Mutating a minibinder against a bacterial pyrophosphokinase

The target is 2-amino-4-hydroxy-6-hydroxymethyldihydropteridine pyrophosphokinase from Gammaproteobacteria.

Target sequence: MNHAWLGIGSNVDPERNVRYAIDALRTAFPVIELSPLYRSRAVGFEGADFINLVAGVQTAMTPLELRTWLRNLEDNQGRDRGSPKFSNRVIDVDILLYDDTIMNHPDLVLPRPEILRFAHVLRPLADLSPDLAYPGDGRTIAELREWIALDESGLRPIDPGFLAWD

Starting binder: DDLEARLRIVGDGRDYILILQRGRYRVTLRYFDVETKEDILSMSRSYAPGVNLAEFARKMLETFIRMLEAQ

Predicted structure:
């Protein structure tokens, strides 16, 4: 079994779509942890606010098999891949890390470069796994968050209550 | 100490080199395209002291080959 960290985001009915994606992940990956959730504003285009979080899962899939599985999940939720004018996302589920793996492939690069570029990725990852060593760096996620000091002022923690079930 | 193994793989007019490097802290696998001089796939992982290195490397290679075969 391997540990994967997944970046999850939506700005189209995001509470509903994030809940559906989390439910699918819980069904497929019985060992799963969730970061705090954040609302963030769309930057550089017109669009509704995003909900972003990071999930940690245990999986026997290879990185490329997991990527294919996640793409199928996105497609099943009705992702509109033909609308480039707006970066509206019914659901995105991206692999951020897979264990201490450094990997290069045309379809997947690990660690995902966006981790160190976007606060809506780095902040929830640091909340979930602050002591995790960043592959190939020697610093932890928490240390990198502090050192890079990405602008987090647009992130607002939100109540995850919409994910709870009775 | 560092170890390296190379295997030349020849097919359909194209040569590849599978490279396994075992260092003090990491195992690295590369599937190198001789013509383009670029890796088709590269993968590197660290291992902790006391791990069974042969089993670690074997499992890592199995994963690597599965990914190559899917492409």
């Amino acid at each position: 079994m391997n540990h994967a960290w997944l970046g999850i985001g939506s700005n189209v009915d995001p509470e509903r779509n994030v809940r559906y994606a989390i439910d699918a992940l819980r069904t497929a990956f019985p060992v799963i942890e969730l970061s705090p959730l954040y609302r963030s504003r769309a930057v550089g285009f017109e669009g509704a606010d995003f909900i972003n979080l990071v999930a940690g899962v245990q999986t026997a899939m290879t990185p490329l098999e997991l990527r294919t599985w996640l793409r199928n999940l996105e497609d099943n939720q009705g992702r509109d891949r033909g609308s480039p004018k707006f970066s509206n996302r019914v659901i995105d589920v991206d692999i951020l890390l897979y264990d201490d793996t450094i990997m290069n492939h045309p379809d997947l690069v690990l660690p995902r470069p966006e981790i160190l570029r976007f606060a809506h990725v780095l902040r929830p990852l640091a909340d979930l796994s602050p002591d995790l060593a960043y592959p190939g760096d020697g610093r932890t996620i928490a240390e990198l968050r502090e050192w890079i000091a990405l602008d987090e002022s647009g992130l607002r923690p939100i109540d995850p209550g919409f994910l709870a079930w009775d | 100490d560092d170890l390296e193994a190379r295997l030349r793989i020849v097919g359909d007019g194209r040569d590849y080199i599978l490279i396994l490097q075992r260092g003090r802290y990491r195992v690295t696998l590369r599937y190198f395209d001789v013509e383009t001089k670029e890796d088709i796939l590269s993968m590197s992982r660290s291992y902790a002291p006391g791990v069974n290195l042969a089993e670690f490397a074997r499992k890592m290679l199995e994963t690597f080959i599965r990914m190559l075969e899917a492409q």

None of these binders has been made or tested, so every structure and binding effect here is a prediction.

Step 1. What do L41F and R45F do to the starting binder, our first template? Both sit on its fourth strand, where L41 rests against target M103 and H105, and R45 touches target T101 and forms a salt bridge with D100. Prediction: a large loss of binding, so the template stays. The variant has no reliable bound position. Removing the salt bridge is a plausible cause, though this step cannot separate the mutations.

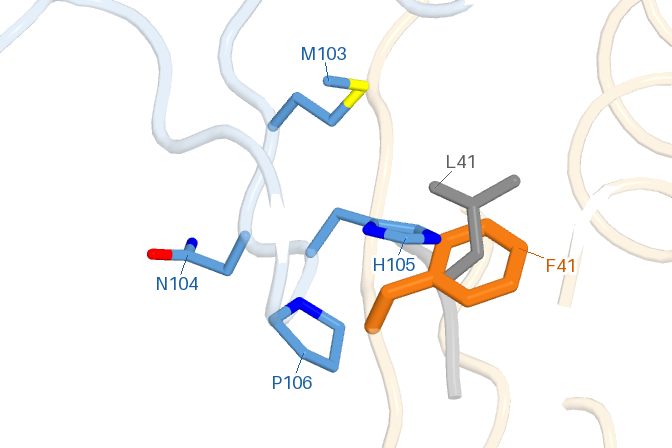
Binder mutation L41F beside target M103, N104, H105 and P106, with the old side chain gray, the new one orange and target residues blue. Dashes in these pictures mark polar contacts in a single prediction; the text follows the consensus of the predictions, so the two can differ.

Step 2. How does the binder respond to R45L with Q71M? R45 pairs with target D100, while Q71, the binder's last residue, leans on target H105. Prediction: the pair diminishes binding and is dropped. The modelled complex is too uncertain to show new contacts, but leucine cannot complement an aspartate's negative charge, which may contribute.

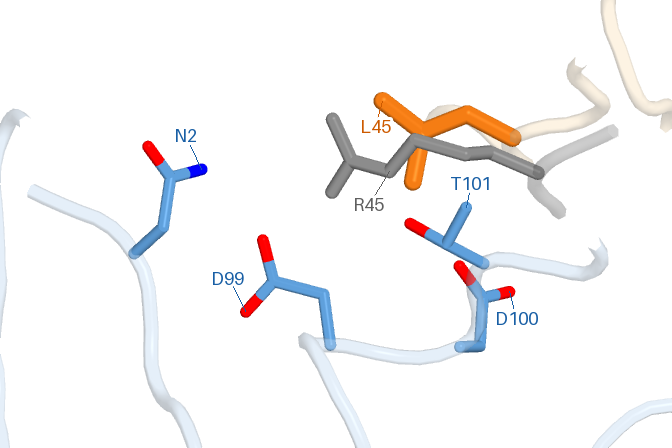
Binder mutation R45L with target N2, D99, D100 and T101.

Step 3. What happens with S44W alone? S44, on the fourth strand, makes a backbone-to-backbone hydrogen bond with target I102. Prediction: a large loss, and serine stays. No dependable binding arrangement emerges. Although the original bond uses only backbone atoms, the side chain evidently matters, perhaps by influencing how the strand sits.

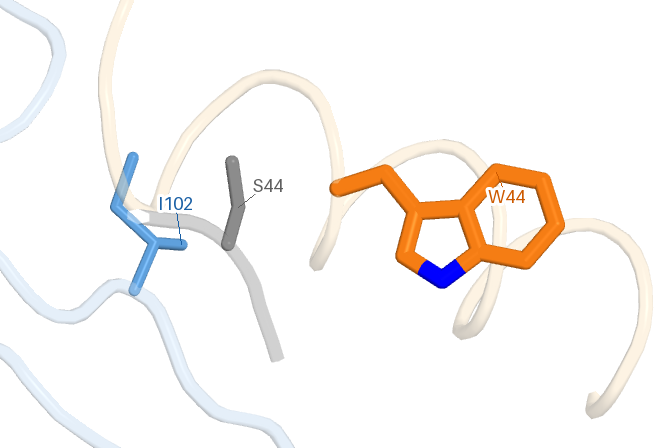
Binder mutation S44W, overlaid on the template's pose, near target I102.

Step 4. What does A70M change? A70 lies on the binder's helix and has no lasting contact with the target. Prediction: a gain in binding, making this variant the template. M70 reaches target L64 and E65. Its long, flexible side chain probably covers a stretch of the target's helix that alanine is too short to reach.

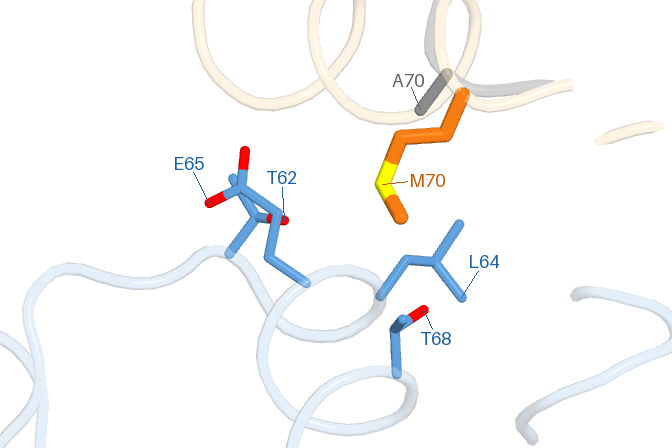
Binder mutation A70M with target T62, L64, E65 and T68.

Step 5. How do D12N, S42T and T63L fare together? In the binder, loop residue D12 has no regular partner on the target, S42 pairs through its backbone with target N104, and T63 on the helix touches target T62. Prediction: they boost binding, and all three join the template. The new residues keep the same contacts, while binder R26 and S46 lose hydrogen bonding to target D100. Threonine's preference for strands and leucine's for helices might help, but the contacts do not explain the gain.

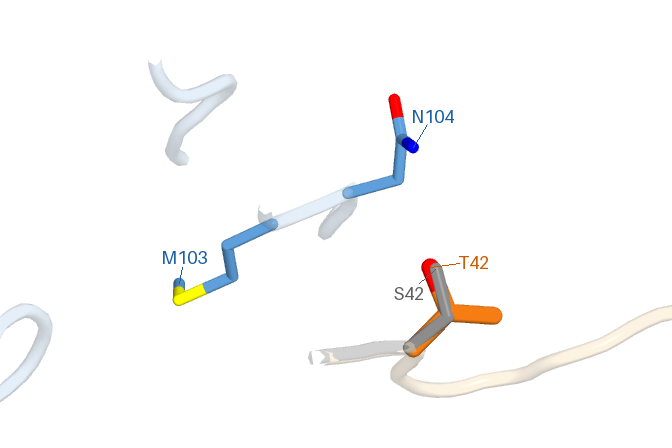
Binder mutation S42T beside target M103 and N104.

Step 6. What follows from I40A plus L63M? I40, on the fourth strand, only grazes target N104, H105 and P106, and L63 sits against target T62. Prediction: a gain, with both carried forward. A40 remains peripheral, but M63 now reaches target P63 and Y98 as well as T62. Binder R26 also regains target I102 and the D100 backbone, and binder T42 adds a hydrogen bond to the backbone of target N104. Methionine's reach is a likely contributor, though its effect is not isolated.

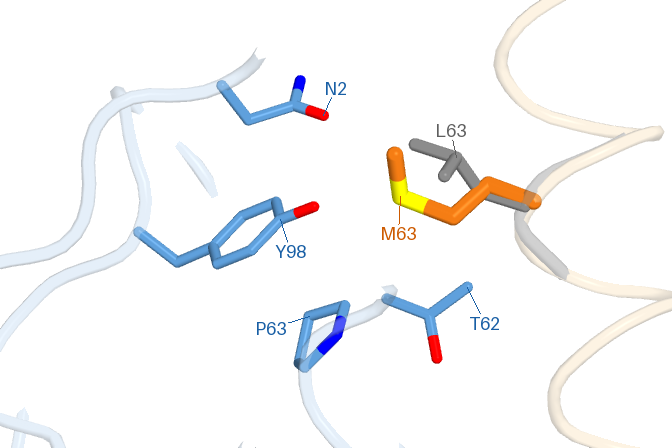
Binder mutation L63M among target N2, T62, P63 and Y98.

Step 7. What about R45K, R66E and M67R? R45 now forms salt bridges with target D99 and D100. On the binder's helix, R66 pairs with target E65, touches T62 and bonds to the A60 backbone, while M67 nestles among target T62, P63, L64 and M103. Prediction: binding is greatly diminished, and the template holds. The variant cannot be placed with confidence. E66 may repel target E65, and R67 may force a charge into a largely nonpolar patch.

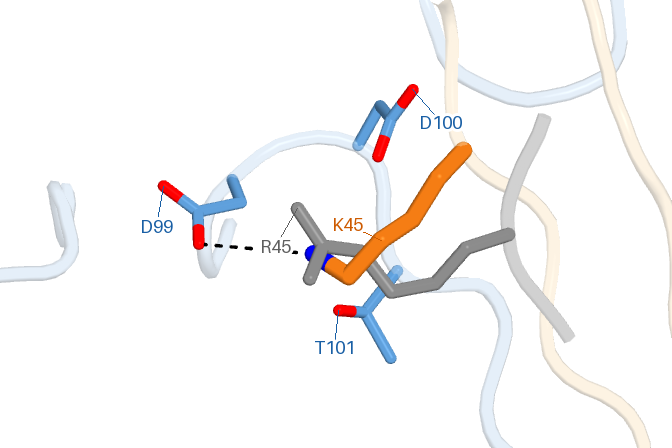
Binder mutation R45K facing target D99, D100 and T101.

Step 8. Where do R26I, M63R and M70W lead? R26, on the third strand, contacts target I102 and the D100 backbone. M63 covers target T62, P63 and Y98, and M70 lies on target L64 and E65. Prediction: a large loss, so none is kept. With no trustworthy complex to inspect, one guess is that trading both methionines for charged or bulky residues spoils the helix's fit.

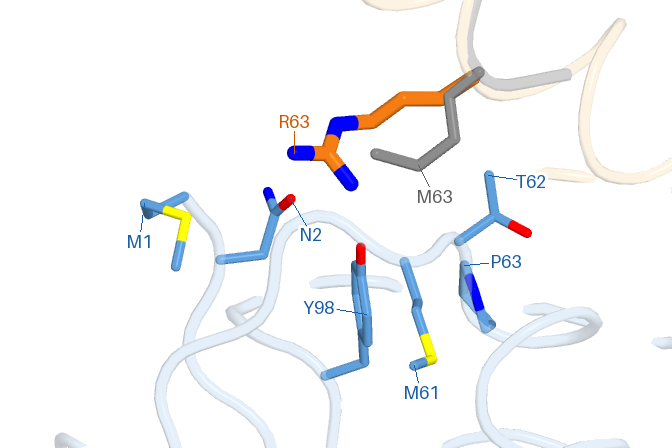
Binder mutation M63R, placed in the template's pose, with target M1, N2, M61, T62, P63 and Y98.

Step 9. What is the effect of A40S, L41F and S46D, all on the fourth strand? A40 brushes target N104 through P106, L41 contacts target M103 and H105, and the backbone of S46 bonds to target D100. Prediction: a loss, leaving the template unchanged. S40 and F41 keep their predecessors' partners. D46 keeps the backbone bond but brings a negative charge close to target D100, and binder T42 loses its added bond to target N104. Repulsion between the aspartates is a reasonable suspect.

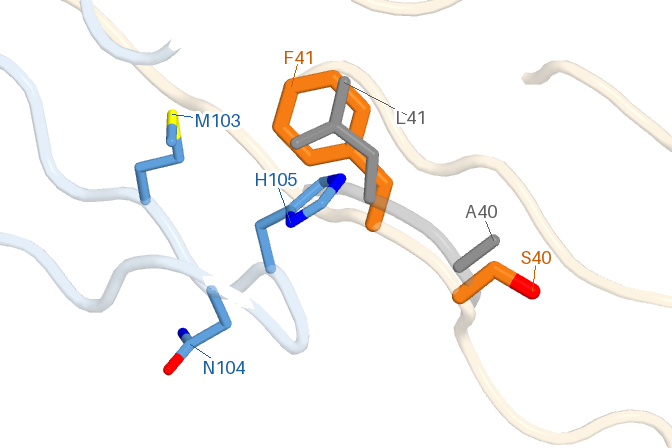
Binder mutations L41F and A40S alongside target M103, N104 and H105.

Step 10. How does the combination of R26F, R45E and M70Y behave? R26 touches target D100 and I102, R45 pairs with target D99 and D100, and M70 meets target L64 and E65. Prediction: it sharply diminishes binding and is set aside. The binder's placement is uncertain, but removing two arginines and adding a glutamate near the target's acidic loop probably creates a charge mismatch.

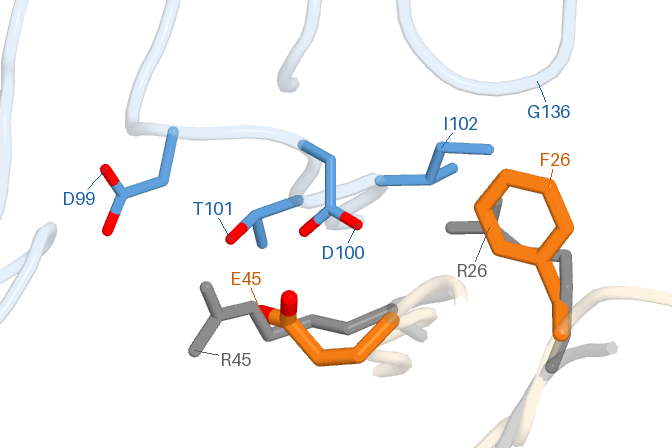
Binder mutations R26F and R45E, overlaid on the template's pose, with target D99, D100, T101, I102 and G136.

Step 11. What does S44A do by itself? S44 still pairs with target I102, backbone to backbone. Prediction: a large loss, and the template keeps serine. No convincing complex is found. Since small alanine and bulky tryptophan both fare badly, crowding alone is an unlikely explanation. Serine's hydroxyl may support the local structure, though its contact with the target does not show how.

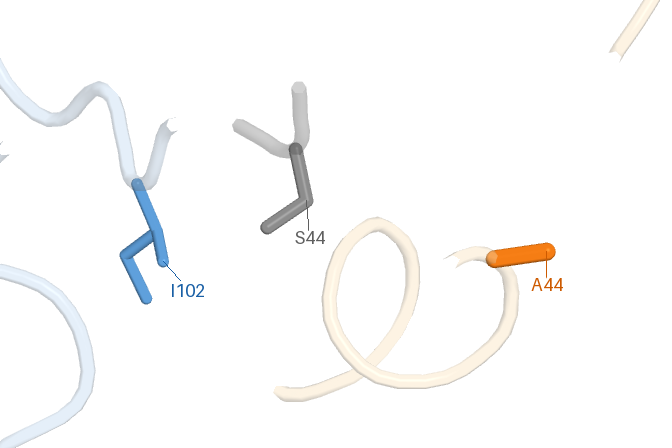
Binder mutation S44A, set in the template's pose, next to target I102.

Step 12. What comes of R6Q, G11K and L41F? R6 and G11, on the binder's first strand, make no persistent target contact, while L41 lies against target M103 and H105. Prediction: a gain, and this becomes the template. F41 has the same partners as leucine, and binder T42 loses its added bond to target N104. The ring may fit that surface better, or the first-strand mutations may help indirectly. The contacts do not settle it, and L41F also features in the predicted losses of steps 1 and 9.

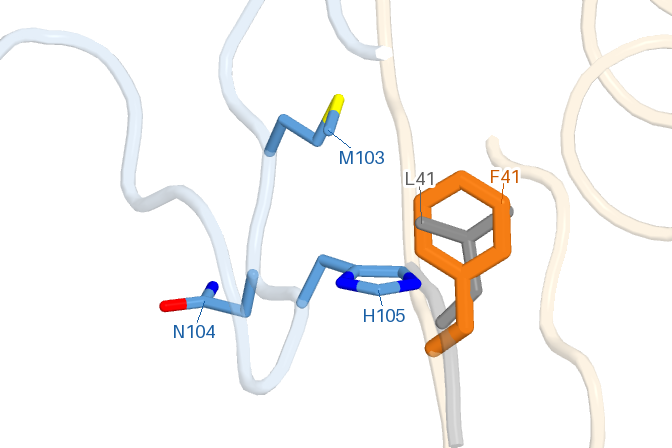
Binder mutation L41F with target M103, N104 and H105.

Step 13. What does R26F do on its own? R26 hydrogen-bonds to the backbone of target D100 and rests on I102. Prediction: binding is about the same, and the template is retained. F26 makes no stable target contact, and binder R45 loses a hydrogen bond it has formed with target T101. These interactions therefore seem to contribute little.

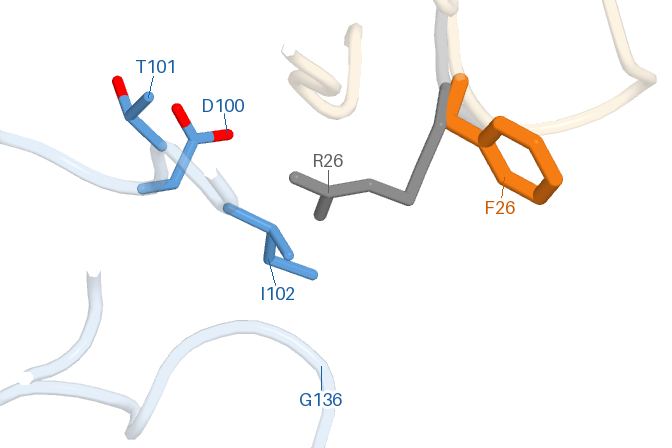
Binder mutation R26F near target D100, T101, I102 and G136.

Step 14. How does S46N compare with the template? Here S46 hydrogen-bonds to target D100 through both its backbone and its side chain. Prediction: essentially no change, so serine stays. N46 keeps only the backbone bond, and binder R45 again loses its hydrogen bond to target T101. This suggests that the hydroxyl at position 46 is dispensable when another neutral, polar group replaces it.

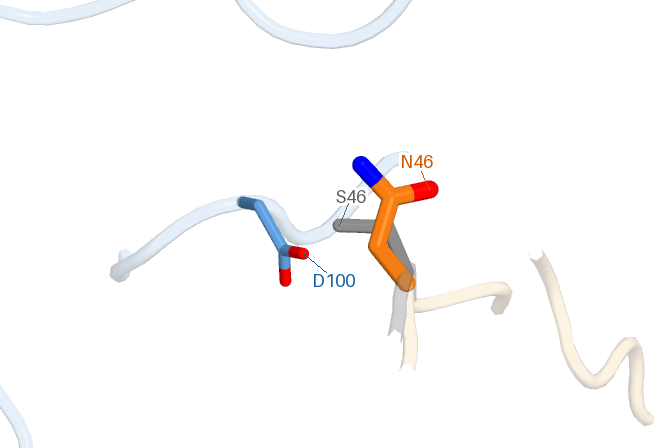
Binder mutation S46N beside target D100.

Step 15. What happens when M43I, S46N and R66F come together? M43, on the fourth strand, touches target T101, S46 bonds to target D100, and R66 contacts target T62 and pairs with E65. Prediction: a large loss, and the set is discarded. The bound arrangement is unresolved. Because S46N alone is neutral, suspicion falls on the missing salt bridge at 66, the branched side chain at 43, or both.

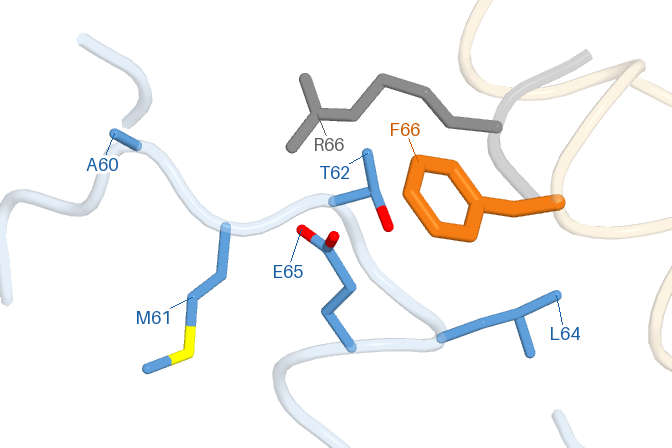
Binder mutation R66F with target A60, M61, T62, L64 and E65.

Step 16. What do R45M and M70Y bring? R45 forms salt bridges with target D99 and D100 and a hydrogen bond with T101, while M70 rests on target L64 and E65. Prediction: they diminish binding, and neither is adopted. M45 retains only packing against target T101. Y70 keeps methionine's partners and adds a hydrogen bond to target T68. Elsewhere, binder R26 gains a salt bridge to target D100, and binder M63 slips off target P63. The new interactions probably fail to make up for those of R45.

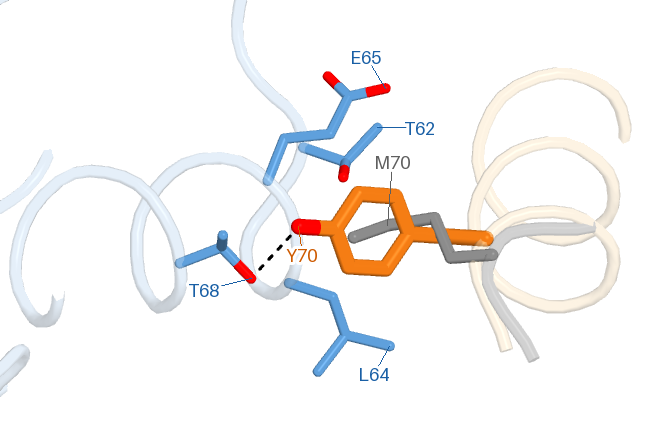
Binder mutation M70Y beside target T62, L64, E65 and T68.

Step 17. How do R26Y and M63E play out? R26 contacts target D100 and I102, and M63 spans target T62, P63 and Y98. Prediction: a loss, so the template stands. Y26 just skims target G136, E63 touches only target T62, and binder R45 loses its salt bridges to target D99 and D100. Since an aromatic residue at 26 is tolerated in step 13, glutamate's reduced packing at 63 is the likelier cause, although tyrosine could share the blame.

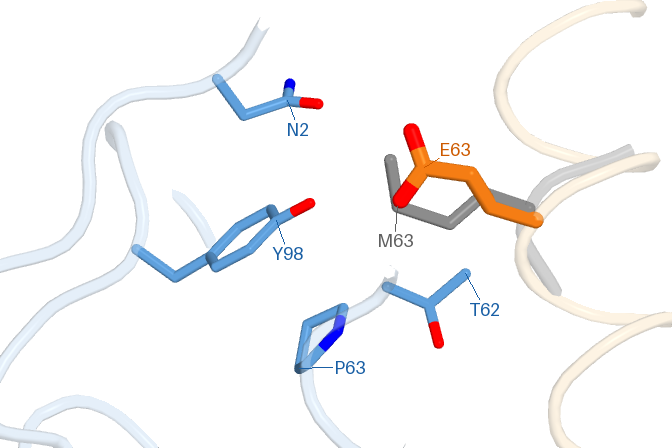
Binder mutation M63E with target N2, T62, P63 and Y98.

Step 18. What does R45E do alone? R45 pairs with target D99 and D100, and both touches and hydrogen-bonds to T101. Prediction: a loss of binding, and arginine stays. E45 preserves the contacts with target T101, but the salt bridges give way to a negative charge near D100. That points to charge as an important part of arginine's contribution.

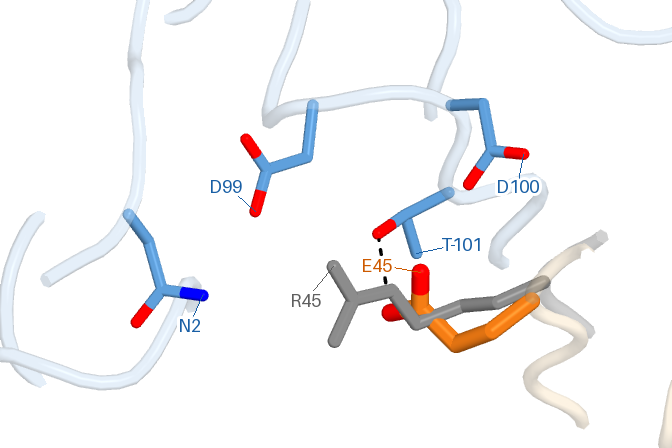
Binder mutation R45E facing target N2, D99, D100 and T101.

The best design overall is the template from step 12, with a large predicted gain over the start and a confidently modelled interface. It carries R6Q, G11K, D12N, I40A, L41F, S42T, T63M and A70M.

Final sequence: DDLEAQLRIVKNGRDYILILQRGRYRVTLRYFDVETKEDAFTMSRSYAPGVNLAEFARKMLEMFIRMLEMQ

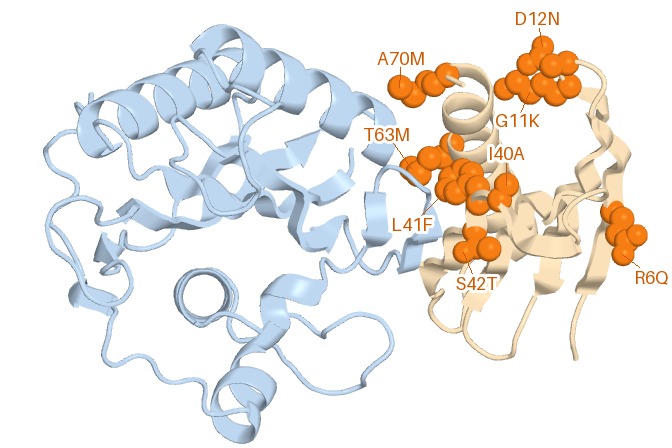
The whole final complex, with the target pale blue, the binder pale orange and side chains that differ from the start as orange spheres.

The predictions favor a binder that lays a strand alongside the target's own, with binder T42 and S44 pairing through their backbones with target N104 and I102. Serine is preferred at 44 over both alternatives tried. Nonpolar side chains accompany this pairing: binder F41 against target M103 and H105, and binder M43 against target T101. At the target's acidic D99 and D100, the predictions favor arginine at binder position 45 and a neutral, polar residue at 46. Binder R26 appears less important.

On the binder's helix, the favored pattern is methionine at 63, 67 and 70, covering the target from T62 to E65 and reaching Y98 and M103, with binder R66 opposite target E65. Of these choices, only M70 has a predicted benefit shown in isolation.

The clearest things to avoid are alanine or tryptophan at binder position 44 and a reversed charge at 45. Less directly, the combined mutations argue against uncharged residues at 45, an acid at 46, charged residues at 63 or 67, and giving up the arginine at 66.